# Design review: a minibinder for ribosome maturation factor RimM

Target, RimM from Actinomycetota: MTDASDSDPARLLVGEIGKPHGTDGEAYMVAISDDPHRFDPGSRLVHGNGTPLVVEGSRIHRGTRLLVKFEGVDSRNAAELLRGPVYVNEDQRRDLEEGHYWQHELVGCRVLTVAGNDVGEVSGVVEGPAQDLISVAHEDKTFLVPLVKEIVVDVDIDARRVTIAPPAGLLD

Starting binder: RRRRLYFRLAGFLIEIDEDDDADFMPARVRRDGRVITILAMKVSDNFFIVKFRDDGREEVLALRRKDAQ

Structure prediction before any mutation:
């Protein structure tokens, strides 16, 4: 019926490991968690087969799709054996500190400049080559805004509002 | 009073011709023998944004003066 552990909290499904990428143990993964830090280096996960996993590195490939490397998984054959679901213990606390927002918390937020001008709506968090970005949709346009404190100056999740200070040229 | 700043970031070599009075500065982004000439956006004396297209993908990089070569 239920196997919520007598000794452990229930597991929360956070992703699905797919095919290997390359020969060094990376794999594609679909992220089901909206925590943008769920797959940061050092994160502890549990494979559906019970194997504990520790993230060595990860990066957003596209939308909810990631490339992930786990400690000790160092070959294509090893990565192939990890296809399947991954979980975290339910008692892990979300981190809502500034700059540590989850994708689901940001998506749908109205984006305004510090002057109050409407920029659009957050449509996602995307991987950039040096830092993460938010994608901001406005009519037929999408803007990429670096998720750094110099530009994203306020995030109010309860008000569904993100405030930015974009330099001239960023939104063109 | 021009200076040239150099950054190595995410596989790119980025040169910015810094101008104290300009919001936009000539810059070059180099990778794999290719050079893309752009205007860097000045956010502050210590922080710059470059935006360019590489392999059909828009790239946006934040560059901090402390990380210049």
């Amino acid at each position: 019926m239920t196997d919520a552990s007598d000794s452990d909290p229930a597991r929360l499904l956070v992703g699905e490991i797919g095919k290997p990428h390359g020969t060094d143990g990376e794999a594609y993964m679909v992220a089901i968690s909206d925590d943008p830090h769920r797959f940061d280096p050092g994160s502890r996960l549990v494979h559906g087969n019970g194997t504990p996993l520790v993230v060595e590195g990860s990066r957003i490939h596209r939308g909810t799709r990631l490339l992930v490397k786990f400690e000790g998984v160092d070959s294509r054959n090893a990565a192939e054996l990890l296809r399947g679901p991954v979980y975290v213990n339910e008692d892990q606390r979300r981190d809502l500190e500034e700059g540590h927002y989850w994708q689901h918390e940001l998506v749908g937020c109205r984006v305004l400049t510090v002057a109050g001008n409407d920029v659009g709506e957050v449509s996602g968090v995307v991987e950039g080559p040096a830092q993460d970005l938010i994608s901001v949709a406005h009519e037929d346009k999408t803007f990429l805004v670096p998720l750094v404190k110099e530009i994203v100056v306020d995030v109010d999740i309860d008000a569904r509002r993100v405030t930015i200070a974009p330099p001239a040229g960023l939104l063109d | 009073r021009r200076r040239r700043l150099y950054f190595r970031l995410a596989g790119f070599l980025i040169e910015i011709d810094e101008d104290d009075d300009a919001d936009f500065m000539p810059a070059r982004v180099r990778r794999d023998g290719r050079v893309i000439t752009i205007l860097a956006m000045k956010v502050s004396d210590n922080f710059f944004i470059v935006k360019f297209r590489d392999d059909g993908r828009e790239e946006v990089l934040a560059l901090r003066r402390k990380d210049a070569q």

All structures and binding outcomes here are computed by a model rather than measured.

## Round 1: Phe24 to Val, Phe47 to Tyr, Ile49 to Leu

The binder's Phe24, in strand 3, becomes Val, while Phe47 and Ile49, in strand 5, become Tyr and Leu. The starting design has no reliable placement on RimM, so its contacts are unknown. The model suggests that these replacements loosen binding. The variant is not reliably placed either, so contacts cannot explain the result, and the start remains the working design.

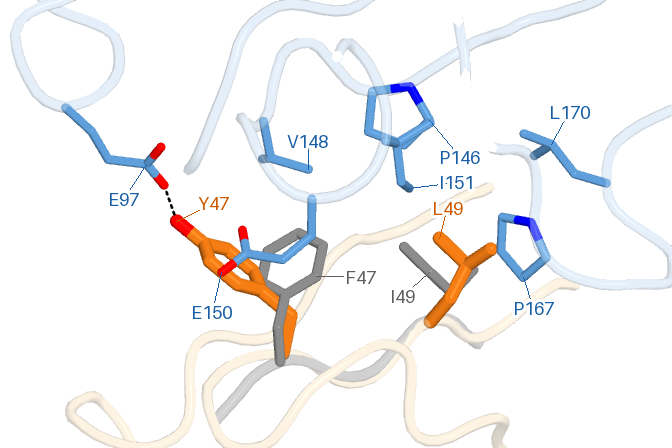
Phe47 to Tyr and Ile49 to Leu (old side chains gray, new orange) near target Val148, Glu150, Ile151 and Pro167 (blue), with the old binder laid onto the new pose. These views use one predicted model apiece and draw its polar contacts as dashes; the text follows the consensus of the predictions, so the two can differ.

## Round 2: Leu9 to Val, Glu58 to Gln

Binder Leu9 in strand 1 becomes Val, and Glu58 in strand 6 becomes Gln; neither has known contacts. From what the model says, the pair likely enhances binding, and both are kept. The binder now has a defined position, with Val9 against target Ala130 and Gln58 grazing target Leu144. Either the shorter side chain or the removal of a negative charge near an acidic target could be responsible.

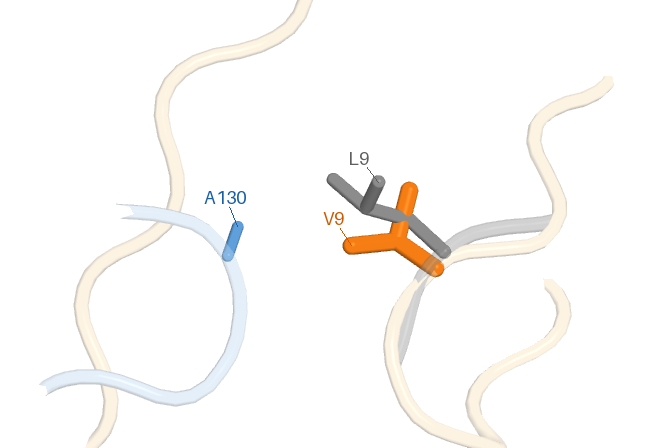
Leu9 to Val beside target Ala130.

## Round 3: Ala10 to Trp

Ala10, a binder loop residue resting on target Pro129, becomes Trp. Predicted affinity falls below that of the working design, so Ala stays. Trp reaches target Glu127, Gly128 and Pro129, and binder Val9 and Phe12 also meet that proline. The added contacts do not explain the loss, though the large ring may fit awkwardly between the loops.

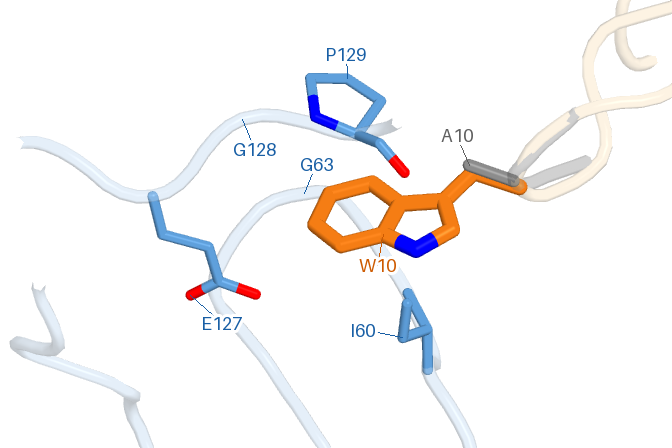
Ala10 to Trp near target Glu127, Gly128 and Pro129, with the old binder laid onto the new pose.

## Round 4: Ala10 to Gln, Phe12 to Trp, Leu61 to Gln

Binder Ala10, on target Pro129, and strand 6's Leu61, on target Pro129 and Ala130, both become Gln. Phe12 in strand 2, without a steady contact, becomes Trp. With these introduced, the modeled complex is far weaker, and they are dropped. The binder's placement becomes uncertain. Polar amides may suit this nonpolar patch poorly, but no single replacement can be blamed.

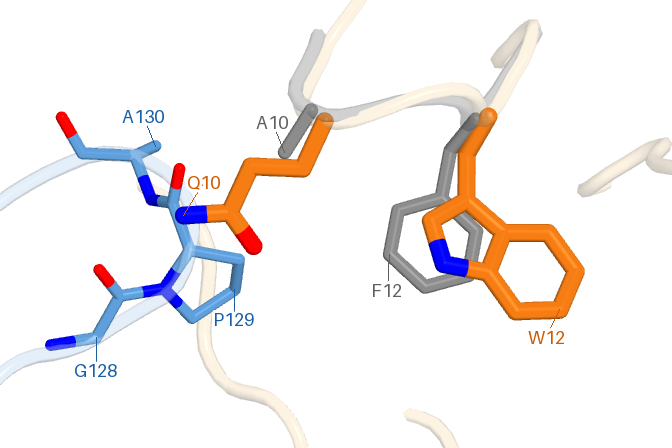
Ala10 to Gln and Phe12 to Trp, laid onto the earlier pose near target Pro129 and Ala130.

## Round 5: Ala62 to Thr

Binder Ala62 in strand 6, whose backbone hydrogen-bonds to target Gln131, becomes Thr. The computed verdict is a large loss, so Ala stays. No dependable arrangement remains. A branched side chain probably lacks room where the strand approaches the target so closely.

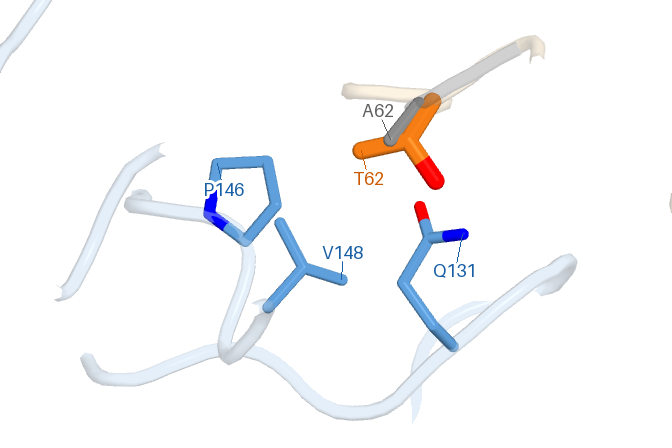
Ala62 to Thr, laid onto the earlier pose near target Gln131, Pro146 and Val148.

## Round 6: Ala62 to Ser, Arg64 to Tyr

In binder strand 6, Ala62, bonded to target Gln131, becomes Ser, and Arg64, salt-bridged to target Glu150, becomes Tyr. For this variant, predicted affinity declines sharply, and neither is kept. The model cannot settle on a placement. Tyr cannot form the salt bridge, which plausibly matters, although Ser may share the cost.

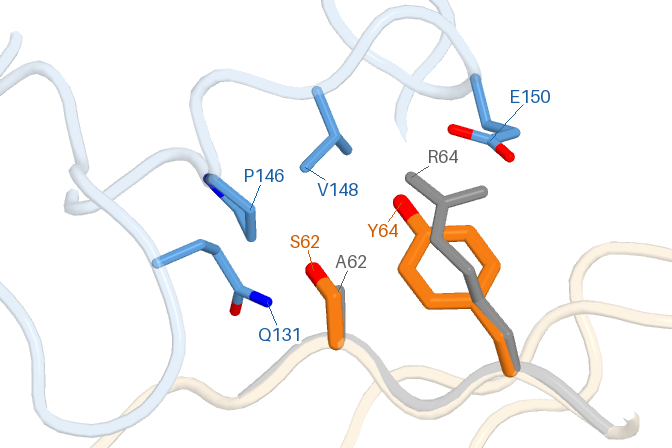
Ala62 to Ser and Arg64 to Tyr, laid onto the earlier pose near target Gln131 and Glu150.

## Round 7: Met41 to Trp

Binder Met41 in strand 4, lying along the target loop from Pro167 to Leu170, becomes Trp. The model suggests that this greatly loosens binding, so Met stays. The variant has no trustworthy placement. Flexible Met likely follows the loop's contour in a way that a rigid, bulky ring cannot.

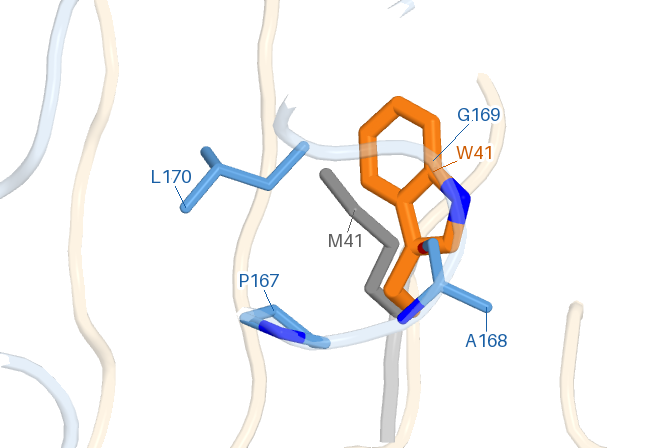
Met41 to Trp beside target Pro167, Ala168, Gly169 and Leu170.

## Round 8: Val60 to Thr, Arg64 to Asn

Binder Val60 in strand 6, nestled against target Leu133, Leu144 and Pro146, becomes Thr, and Arg64, paired with target Glu150, becomes Asn. By the model's account, binding is likely much diminished, and both are discarded. The new contacts are unresolved. Thr brings a hydroxyl to a hydrophobic patch and Asn removes a complementary charge; either could hurt.

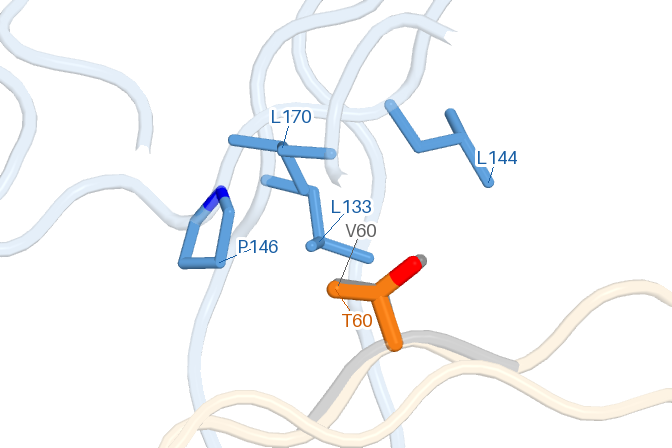
Val60 to Thr, laid onto the earlier pose near target Leu133, Leu144 and Pro146.

## Round 9: Phe47 to His

Binder Phe47, touching target Val148, Glu150 and Ile151, becomes His. Expected affinity is greatly diminished versus the working design, which keeps Phe. The binder no longer docks convincingly. His is probably too polar for a position facing valine and isoleucine.

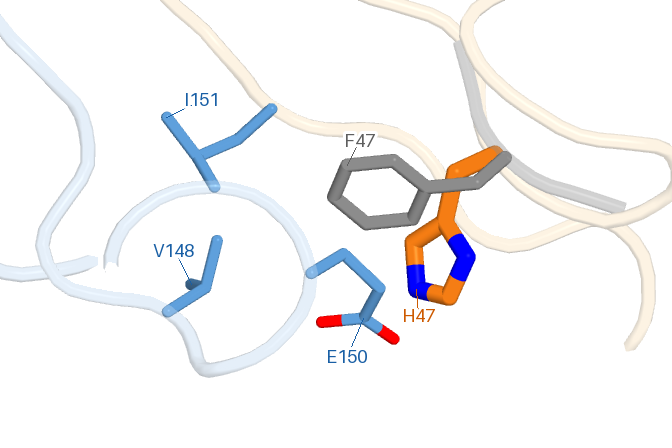
Phe47 to His, laid onto the earlier pose near target Val148, Glu150 and Ile151.

## Round 10: Phe24 to Tyr, Val60 to Leu

Binder Phe24, against target Ala168 and Gly169, becomes Tyr, and Val60, on target Leu133, Leu144 and Pro146, becomes Leu. With both introduced, the predicted complex is far weaker, and neither is kept. Its geometry is uncertain. Leu is still hydrophobic, so its shape may be the problem, but the Tyr hydroxyl cannot be ruled out.

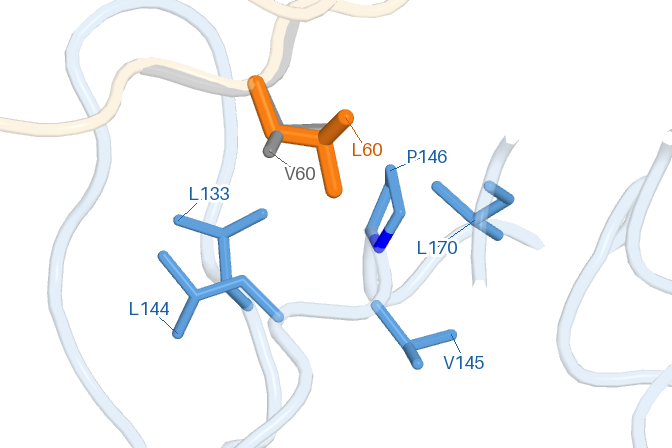
Val60 to Leu, laid onto the earlier pose near target Leu133, Leu144 and Pro146.

## Round 11: Leu61 to Ala

Binder Leu61, resting on target Pro129 and Ala130, becomes Ala. The computed verdict is a gain, and Ala joins the working design. It only brushes target Pro129, Ala130 and Gln131. Binder Val9 shifts from target Ala130 to Pro129, binder Phe12 joins it there, and binder Phe24 loses target Gly169. Removing bulk may let the target loop settle better against strands 1 and 2.

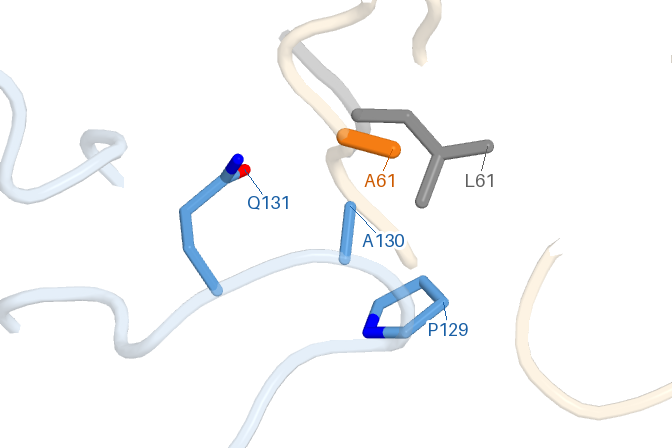
Leu61 to Ala beside target Pro129, Ala130 and Gln131.

## Round 12: Ala10 to Gly, Phe24 to Gln

Binder Ala10, on target Pro129, becomes Gly, and Phe24, on target Ala168, becomes Gln. The modeled complex suggests that the pair tightens binding, and both carry forward. Gly10 makes a backbone-to-backbone hydrogen bond with target Pro129, Gln24 hydrogen-bonds to the backbone of target Ala168, and binder Val9 regains target Ala130. Glycine's flexibility and glutamine's amide may each help satisfy exposed target backbone, though their effects are not separated.

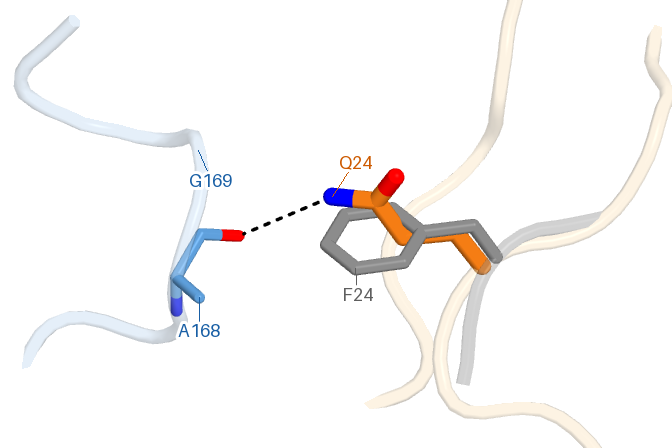
Phe24 to Gln beside target Ala168 and Gly169.

## Round 13: Phe12 to Trp, Ala62 to Ser

Binder Phe12, on target Pro129, becomes Trp. Ala62, which bonds to target Gln131 and now touches target Pro146 and Val148, becomes Ser. The model indicates that this likely diminishes binding, so both are dropped. Trp still meets target Pro129, but binder Gly10 and Glu59 lose their interactions with it. Ser hydrogen-bonds to target Gln131 without alanine's nonpolar contacts. Either larger side chain could be disturbing the close fit.

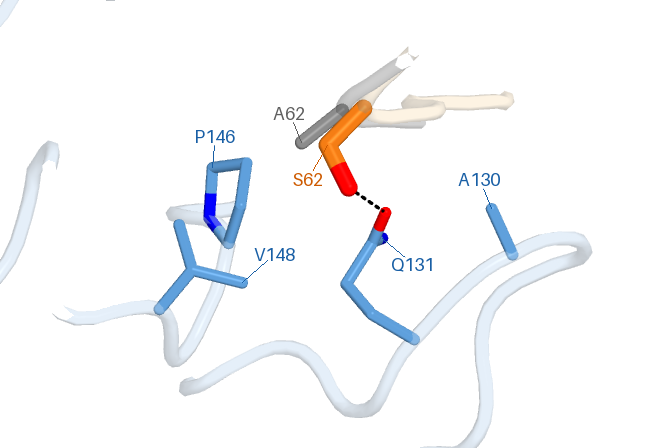
Ala62 to Ser beside target Gln131, Pro146 and Val148.

## Round 14: Ile36 to Leu, Phe47 to Leu, Ile49 to Val

Binder Ile36 in strand 4, with no steady target contact, becomes Leu, as does Phe47, on target Val148, Glu150 and Ile151. Ile49, on target Ile151 and Pro167, becomes Val. Predicted affinity improves over the working design, and all three are adopted. Leu36 stays off the interface, Leu47 retains only target Glu150, and Val49 only target Pro167. The reduced contacts do not explain the gain; smaller nonpolar side chains may simply seat the sheet better.

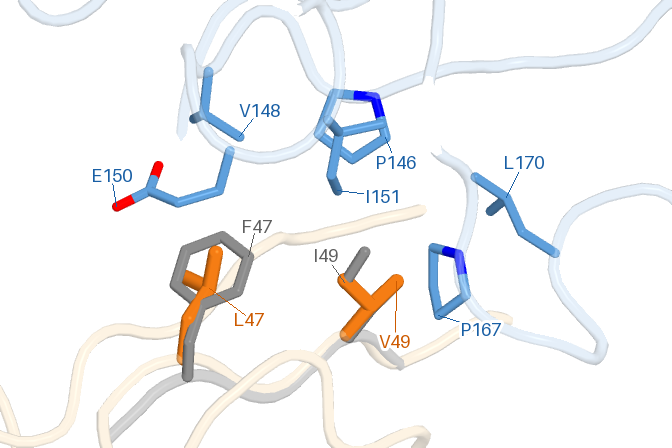
Ile49 to Val and Phe47 to Leu near target Glu150, Ile151 and Pro167.

## Round 15: Phe12 to Pro, Met41 to Phe

Binder Phe12, on target Pro129, becomes Pro, and Met41, along target Pro167 to Leu170, becomes Phe. With these introduced, the modeled complex is much weaker, and both are rejected. Pro12 has no steady contact, and Phe41 misses target Ala168. Binder Val49 gains target Pro146 and Leu170, but binder Gly10 and Lys51 lose hydrogen bonds to target Pro129 and Gly169, respectively. Proline may distort strand 2, while the rigid Phe may fit its loop poorly.

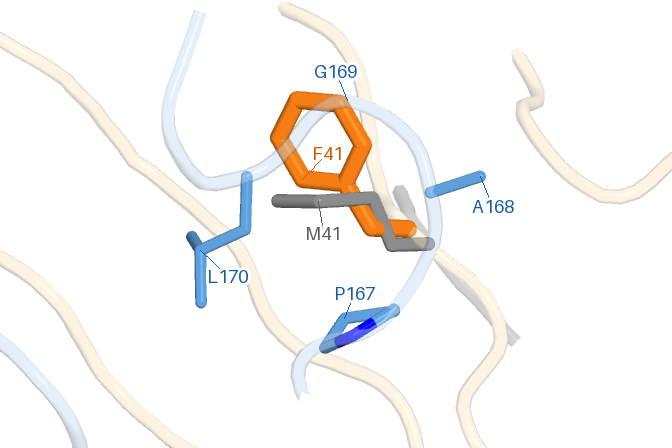
Met41 to Phe beside target Pro167, Ala168, Gly169 and Leu170.

## Round 16: Val43 to Asn, Val60 to Phe, Arg64 to Lys

Binder Val43 in strand 4, on target Pro167, becomes Asn; Val60, on target Leu133, Leu144 and Pro146, becomes Phe; and Arg64, paired with target Glu150, becomes Lys. Computed affinity declines steeply, and none is kept. Asn43 still touches target Pro167, Phe60 trades target Pro146 for Leu170, and Lys64 hardly reaches target Glu150. Binder Lys51 also loses its bond to target Leu170. Crowding at position 60, the lost salt bridge and a polar group against proline could all contribute.

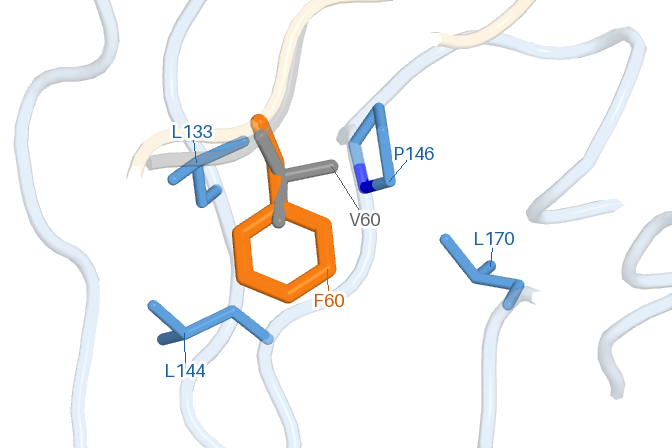
Val60 to Phe among target Leu133, Leu144, Pro146 and Leu170.

## Round 17: Phe12 to Tyr

Binder Phe12, against target Pro129, becomes Tyr. The predicted verdict is roughly neutral, and the working design keeps Phe. Tyr makes the same contact, suggesting that the ring does the work and the hydroxyl adds little.

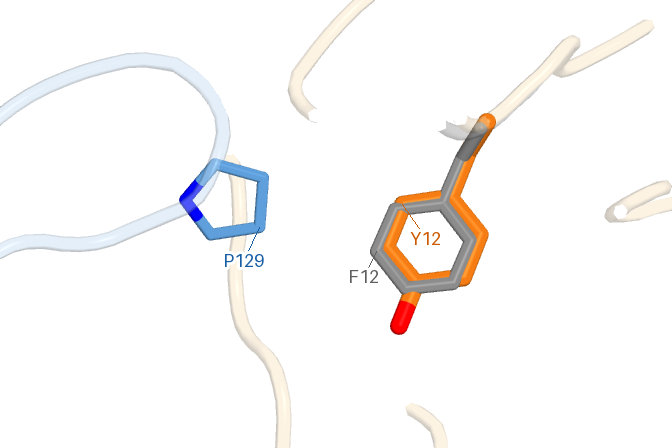
Phe12 to Tyr beside target Pro129.

## Round 18: Val9 to Glu, Ala62 to Leu

Binder Val9, on target Pro129 and Ala130, becomes Glu, and Ala62, against target Gln131, Pro146 and Val148, becomes Leu. The modeled complex suggests much looser binding, and both are dropped. Glu9 only skims target Pro129, while Leu62 keeps its neighbors but loses the backbone hydrogen bond. Binder Gly10 and Phe12 lose their hold on target Pro129, as does binder Val49 on target Pro167. Leu may wedge the surfaces apart, and charged Glu probably suits the nonpolar loop poorly.

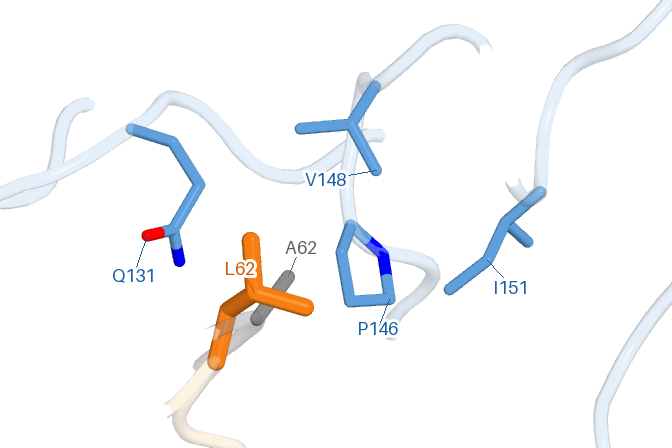
Ala62 to Leu among target Gln131, Pro146, Val148 and Ile151.

## The final design and what RimM wants

The best design comes from round 14 and is predicted to bind far better than the start, with a confidently modeled interface. It carries the replacements Val9, Gly10, Gln24, Leu36, Leu47, Val49, Gln58 and Ala61.

Final binder: RRRRLYFRVGGFLIEIDEDDDADQMPARVRRDGRVLTILAMKVSDNLFVVKFRDDGRQEVAALRRKDAQ

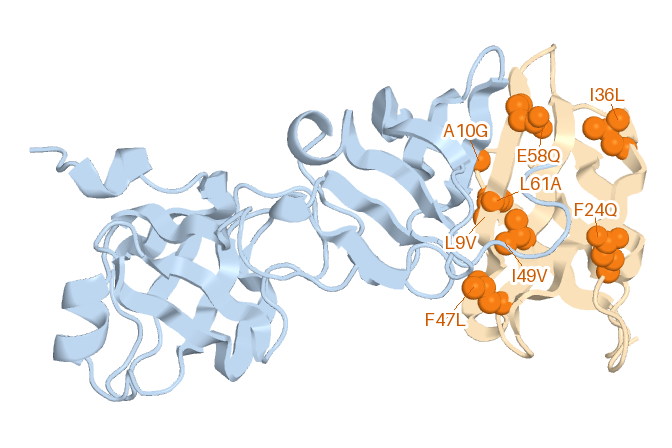
The final complex, with the target pale blue, the binder pale orange and side chains that differ from the start as orange spheres.

The predictions favor compact side chains along binder strand 6: Val60 on target Leu133, Leu144 and Pro146, Ala61, and Ala62 with its backbone bonded to target Gln131. Beside them, binder Arg64 pairs with target Glu150. Around target Pro129, they favor the binder's nonpolar Val9, flexible Gly10, and Phe or Tyr at 12.

Along the target loop from Pro167 to Asp172, the preferred binder offers flexible Met41, small hydrophobic Val43 and Val49, and Gln24 and Lys51 as hydrogen-bond donors to the backbone. Nearby, binder position 47 appears best kept nonpolar.

The clearest replacements to avoid, each tested alone, are Trp at binder position 10 or 41, Thr at 62 and His at 47. Every change to Val60 or Arg64 also fares badly, though always alongside other replacements. Overall, the predictions favor a close fit and backbone hydrogen bonds over added bulk.